Mutating a helical minibinder against ribosomal protein L7A

The starting design was a 93-residue minibinder that laid its second and third helices against large subunit ribosomal protein L7A from a Clostridiales bacterium. All structures were modelled, and every verdict on binding came from a prediction of the interface, not a measurement.

Target sequence: MEMLKTAGSRKVVGTKQVIRALKAGTVSKVYVCSDADTFIYQQVVRAAEEAGILCVRAASMKELGMICGVDVPTAAAGLLKA

Starting design: GEEEEEGLSPAQRRERRRLKRRLRRLRRRMIRLYRRLERLSPEEAEEQLDFVLSADDLYFYLFKKGSIRNMRRFIREIRRFIRRLRRRIRRLQ

Modelled complex:
Amino acid sequence: MEMLKTAGSRKVVGTKQVIRALKAGTVSKVYVCSDADTFIYQQVVRAAEEAGILCVRAASMKELGMICGVDVPTAAAGLLKA
Amino acid sequence: GEEEEEGLSPAQRRERRRLKRRLRRLRRRMIRLYRRLERLSPEEAEEQLDFVLSADDLYFYLFKKGSIRNMRRFIREIRRFIRRLRRRIRRLQ
Repeated sequence: MEMLKTAGSRKVVGTKQVIRALKAGTVSKVYVCSDADTFIYQQVVRAAEEAGILCVRAASMKELGMICGVDVPTAAAGLLKA
Repeated sequence: GEEEEEGLSPAQRRERRRLKRRLRRLRRRMIRLYRRLERLSPEEAEEQLDFVLSADDLYFYLFKKGSIRNMRRFIREIRRFIRRLRRRIRRLQ
């Protein structure tokens, strides 16, 4: 998750943005939290599998939000392609 | 500005906690109904997925930082969406 911390504006934050970016082919890697609601987790994993993108499990929504620079629990985030 | 948690009276804090519990219940209900719609018609469910994902992201924001006014507005929006899902499910059964 170090790359996510240093990504600046080259990331998407939130489940809707992550799934939209996966379908558009604009992300190279995504993170999903193991403490997210099971339904939400499965939507991200499914979309990542369909896009052929590596989906990495993050430990907590609180930590992911903090790493992304938002002050709310965050279920998913992604790195935008160059 | 928006209302901050620090400026709430005891009554406002109680109302906010009540709204949080209600939001949590409505979110779970929305997700359950979405899953049922998906089993009956994946095509129709796909049309509704954007709202579900947006609502879920907004839920976490409102749960932590939401004003009472914004929480009430969101509750109305989720209730309308739930009614729409229920109508679609009934037509498909």

Binder helix 2 gathered around target Phe39. Helix 3 ran from target Lys23, past the start of a helix at target Thr15 and Lys16, to a loop bearing target Asp71, Val72 and Pro73. Each candidate was made from, and compared with, the best design so far, called the parent.

The first mutation, Arg27Phe, replaced a helix 2 arginine that grazed target Asp37. It scored far below the parent. The phenylalanine found no stable partner and, since polar contacts were gained elsewhere, the contacts did not explain the drop.

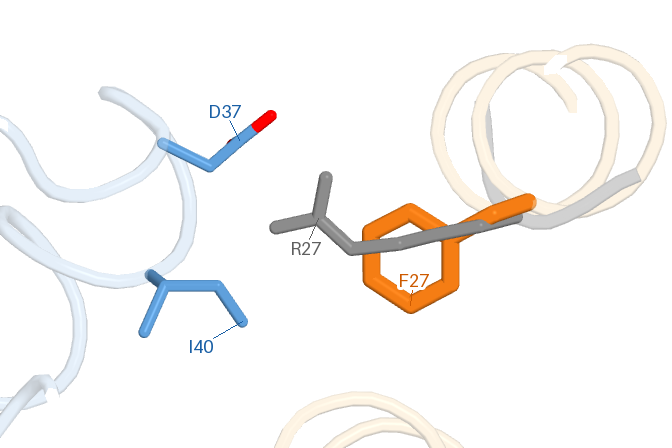
Arg27Phe is shown near target Asp37 and Ile40, with the old side chain gray, the new one orange and target residues blue. In every panel, a dashed line is a polar contact in that particular model; the description keeps to bonds found in a majority of the models.

Lys64Asn shortened a helix 3 lysine that lay against target Asp71 and Val72, engaging the aspartate's charge and backbone. The candidate ranked level with the parent, which was retained. Asparagine only brushed target Val72 and Pro73, so the salt bridge seemed dispensable, perhaps because binder Lys65 also paired with that aspartate.

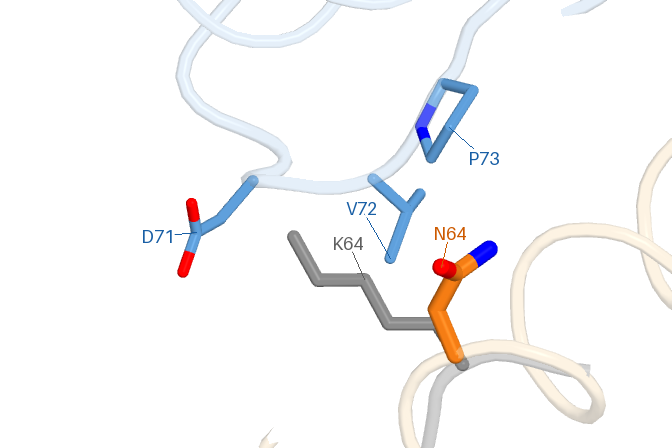
Lys64Asn is shown beside target Asp71, Val72 and Pro73.

Ile31Leu, Glu46Tyr and Asp50His were applied together, at residues that respectively rested on target Phe39, formed a salt bridge with target Lys23 and skimmed target Lys16. This candidate was far less likely to bind, by the model. It had no reliable placement, possibly because acids facing the target's lysines had been removed.

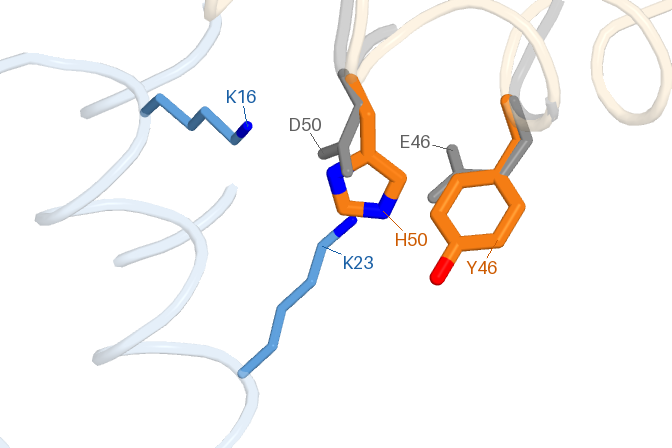
Glu46Tyr and Asp50His are overlaid on the parent's pose near target Lys16 and Lys23.

The next candidate combined Arg27Gln, near target Asp37, with Leu53Gln and Asp57Glu. Binder Leu53 had nestled against target Lys16 and Ile19, while binder Asp57 hydrogen-bonded to the backbone of target Thr15 and Lys16. The set was predicted to weaken binding greatly, and no dependable pose emerged. Aspartate suits the exposed amides at the start of a helix, and glutamate may have been too long, although the polar replacement for leucine could equally have been responsible.

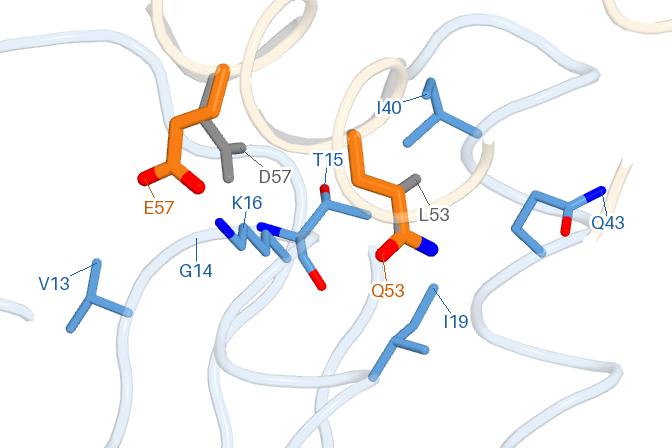
Leu53Gln and Asp57Glu are overlaid on the parent's pose near target Gly14, Thr15, Lys16 and Ile19.

Phe60Lys exchanged a helix 3 ring, seated on target Met61 and Pro73, for a flexible charged chain. It ranked far worse. Lysine made only glancing contact with those residues and target Ala75, and a new salt bridge from binder Arg27 to target Asp37 apparently could not make up for the lost hydrophobic packing.

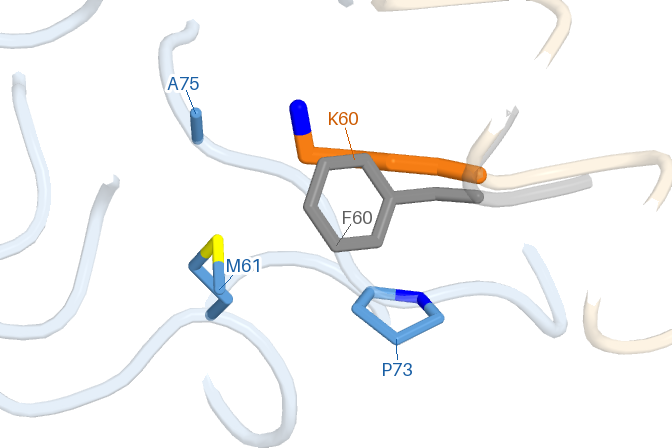
Phe60Lys is shown with target Met61, Pro73 and Ala75.

Ser54Gly, Phe60Tyr and Phe63Ala altered the same ring, along with a serine hydrogen-bonded to target Lys16 and a phenylalanine with no lasting target contact. The candidate outperformed the parent in silico and replaced it. Tyrosine kept the packing on target Met61 and Pro73, while glycine scarcely reached target Lys16. Binder Leu53 gained contact with target Thr15, and binder Asp50 a salt bridge with target Arg20. Helix 3 may have settled more closely, but no mutation could be credited alone, and the same bridge had appeared with Arg27Phe.

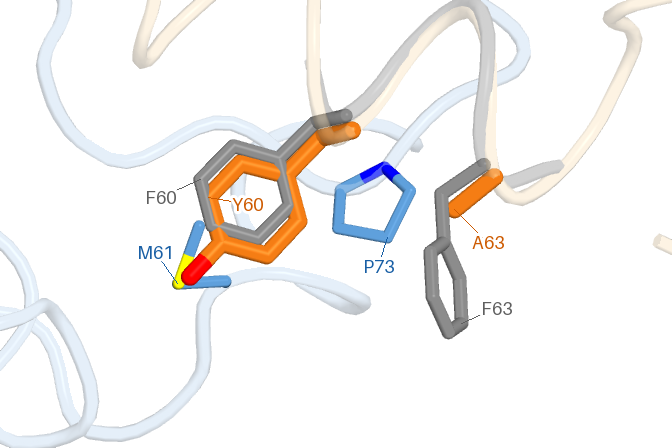
Phe60Tyr and Phe63Ala are shown with target Met61 and Pro73.

On this new parent, Arg35Glu reversed the charge of a helix 2 residue lying against target Phe39. It scored about the same and was not kept. Glutamate preserved the contact, which probably depended on the side chain's carbon stem.

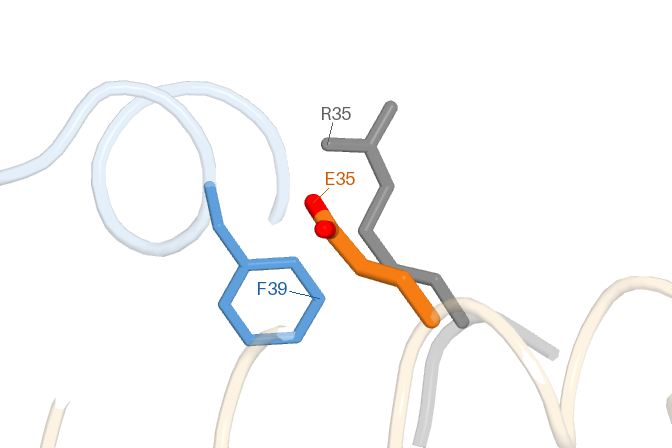
Arg35Glu is shown against target Phe39.

Glu46Lys, Asp50Gly and Tyr60Phe changed the acids paired with target Lys23, Lys16 and Arg20 and restored the original ring on target Met61 and Pro73. The candidate underperformed severely in silico and could not be placed with confidence. Since phenylalanine had served in the starting design, the likelier causes were the lost acids and a positive charge facing target Lys23.

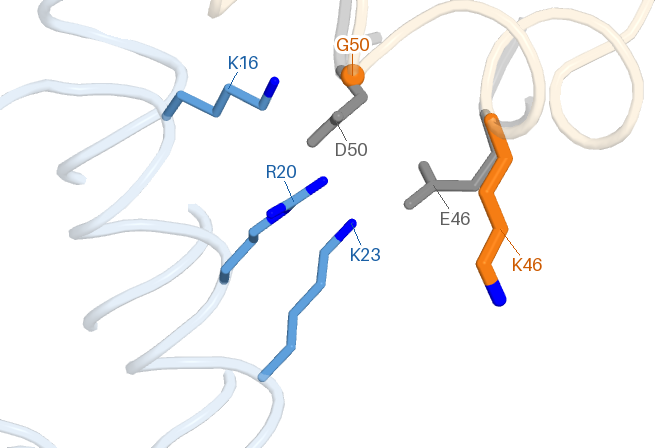
Asp50Gly and Glu46Lys are overlaid on the parent's pose near target Lys16, Arg20 and Lys23.

Leu53Asp replaced only the leucine that covered target Thr15, Lys16 and Ile19. Predicted binding weakened sharply, leaving no trustworthy pose. Despite the nearby lysine, this spot seemed to need a nonpolar group, and burying a carboxylate would be costly.

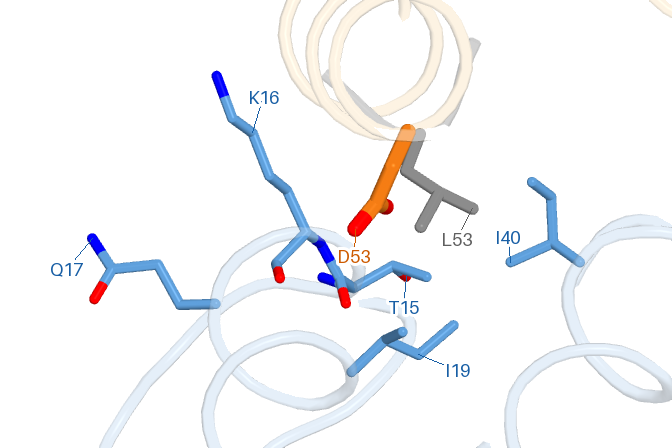
Leu53Asp is overlaid on the parent's pose near target Thr15, Lys16 and Ile19.

Arg39Glu reversed a helix 2 charge that had no persistent partner on the target. The ranking was essentially unchanged, and the parent stayed. Glutamate likewise made no lasting contact, as expected of a position outside the interface.

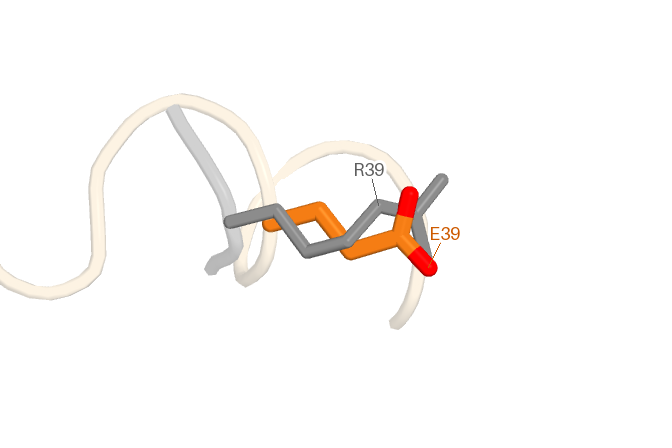
Arg39Glu is shown with no target residue close enough to draw.

Tyr34Pro, Glu46Leu and Asp57Thr replaced residues that met target Phe39, target Lys23 and the backbone of target Thr15 and Lys16, respectively. The result scored far below the parent and had no convincing pose. Proline may have distorted helix 2, but its effect could not be separated from the loss of the acids.

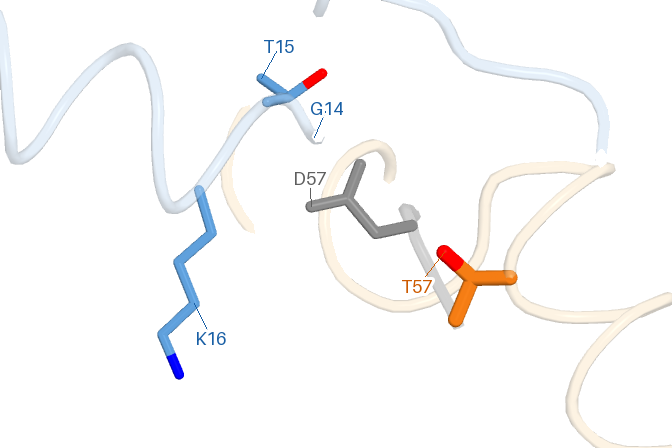
Asp57Thr is overlaid on the parent's pose near target Gly14, Thr15 and Lys16.

Tyr61Trp enlarged a helix 3 ring that leaned on target Val72. By the model, binding was about as likely as before, and the mutation was not carried forward. Tryptophan met the same valine, suggesting that its extra surface added little.

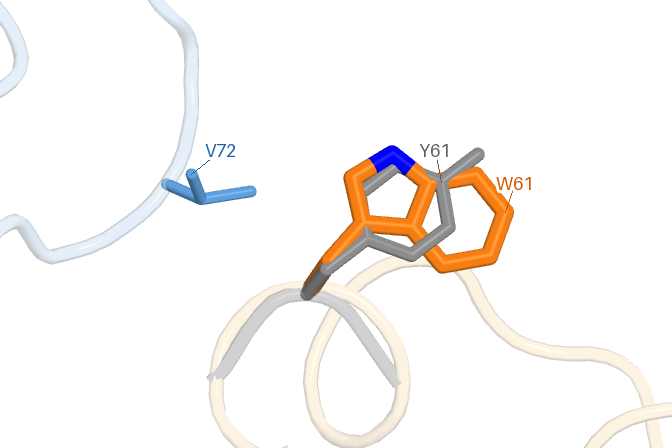
Tyr61Trp is shown beside target Val72.

Asp56Ala trimmed a helix 3 residue that pressed against target Ile40. The candidate ranked much worse. Alanine lost steady contact with the target, the pose shifted, and binder Leu53 came away from target Thr15, so the aspartate may have helped hold the helix in register.

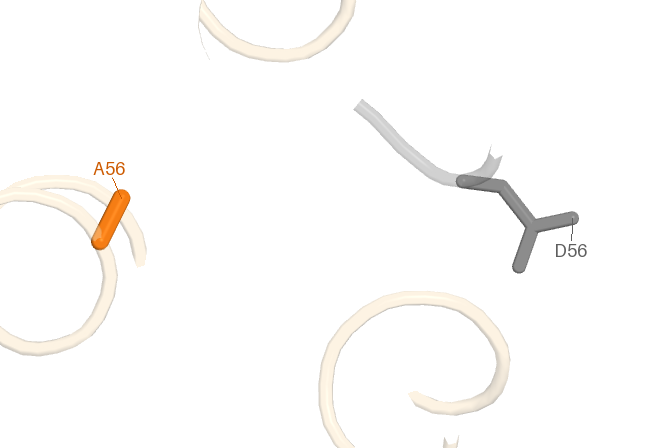
Asp56Ala is shown with the parent laid onto the new pose and no target residue close enough to draw.

Glu46Gln, Asp50Pro and Lys65Glu altered helix 3 residues that formed salt bridges with target Lys23, with target Lys16 and Arg20, and with target Asp71, respectively. Binding became far less likely, by the model, and the placement was uncertain. Lost charge pairs, repulsion from the target aspartate and a proline within the helix were all plausible causes.

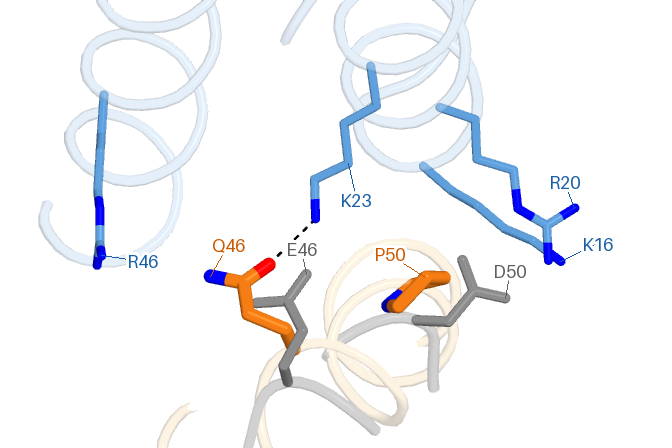
Asp50Pro and Glu46Gln are shown with target Lys16, Arg20, Lys23 and Arg46.

Glu46Gln was then made alone, neutralizing the partner of target Lys23 while nearly preserving its shape. It fell far below the parent in silico, with no reliable pose. This pointed to a need for the negative charge, which could also have accounted for every earlier combination that changed binder Glu46.

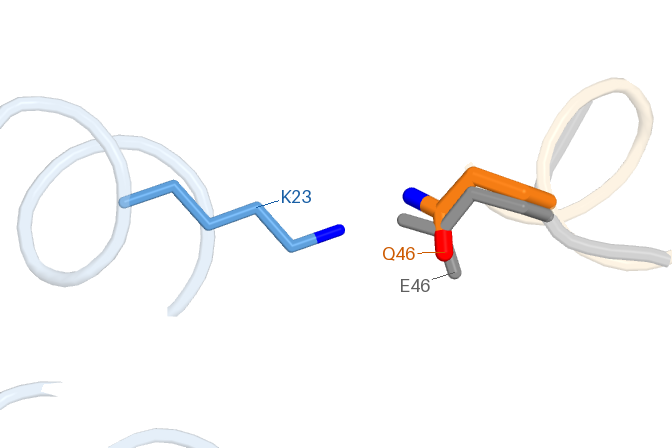
Glu46Gln is overlaid on the parent's pose beside target Lys23.

Tyr34Ala removed a helix 2 ring that lay against target Phe39. The candidate scored above the parent and took its place. Alanine still touched the phenylalanine, while binder Ile31 gained packing against target Asp37, binder Arg35 formed a salt bridge with that aspartate, and binder Glu38 hydrogen-bonded to target Gln43. The smaller side chain probably let helix 2 draw closer.

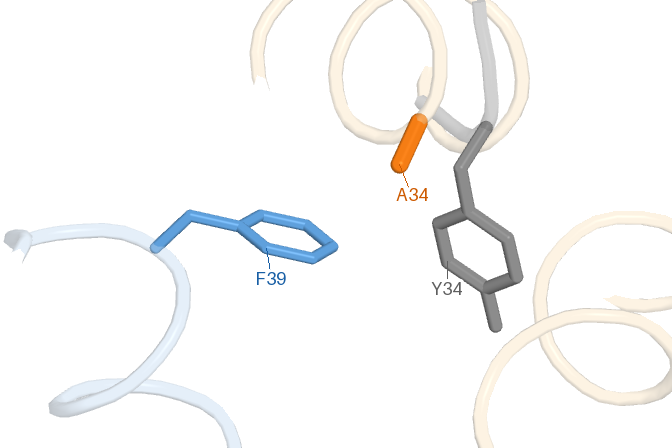
Tyr34Ala is shown against target Phe39.

Arg27Asp, Val52Trp and Tyr60Trp changed an arginine that grazed target Asp37, a valine in light contact with target Phe39 and Ile40, and the ring on target Met61 and Pro73. This candidate ranked far worse than its parent and could not be positioned reliably. The tryptophans may have crowded the interface, or the new acid may have repelled target Asp37.

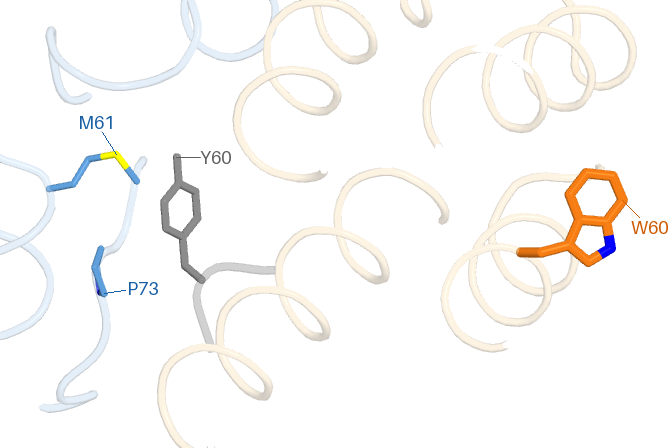
Tyr60Trp is overlaid on the parent's pose beside target Met61 and Pro73.

The best design overall carried Tyr34Ala, Ser54Gly, Phe60Tyr and Phe63Ala. It ranked far better than the starting design, and its interface was predicted with confidence.

Final design: GEEEEEGLSPAQRRERRRLKRRLRRLRRRMIRLARRLERLSPEEAEEQLDFVLGADDLYYYLAKKGSIRNMRRFIREIRRFIRRLRRRIRRLQ

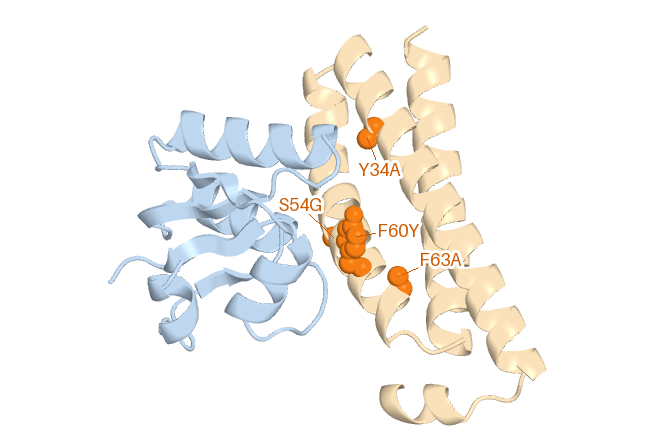
The final complex is shown with the target pale blue, the binder pale orange and side chains that differ from the start as orange spheres.

Against this target, the predictions favored a binder whose helix 3 offered Glu46 to target Lys23, a nonpolar Leu53 to target Lys16 and Ile19, Asp56 to target Ile40, and phenylalanine or tyrosine at position 60 to target Met61 and Pro73. The best design also kept binder Asp50 beside target Lys16 and Arg20, and binder Asp57 on the backbone at the start of that target helix, although neither was mutated alone. On helix 2, the predictions preferred alanine to tyrosine at position 34, facing target Phe39, and arginine to phenylalanine at 27. Binder positions 35, 39, 61 and 64 tolerated the substitutions tried. The predictions argued against neutralizing binder Glu46, trimming binder Asp56 or placing charge at binder positions 53 and 60 and, less certainly, against helical prolines or tryptophans at 52 and 60.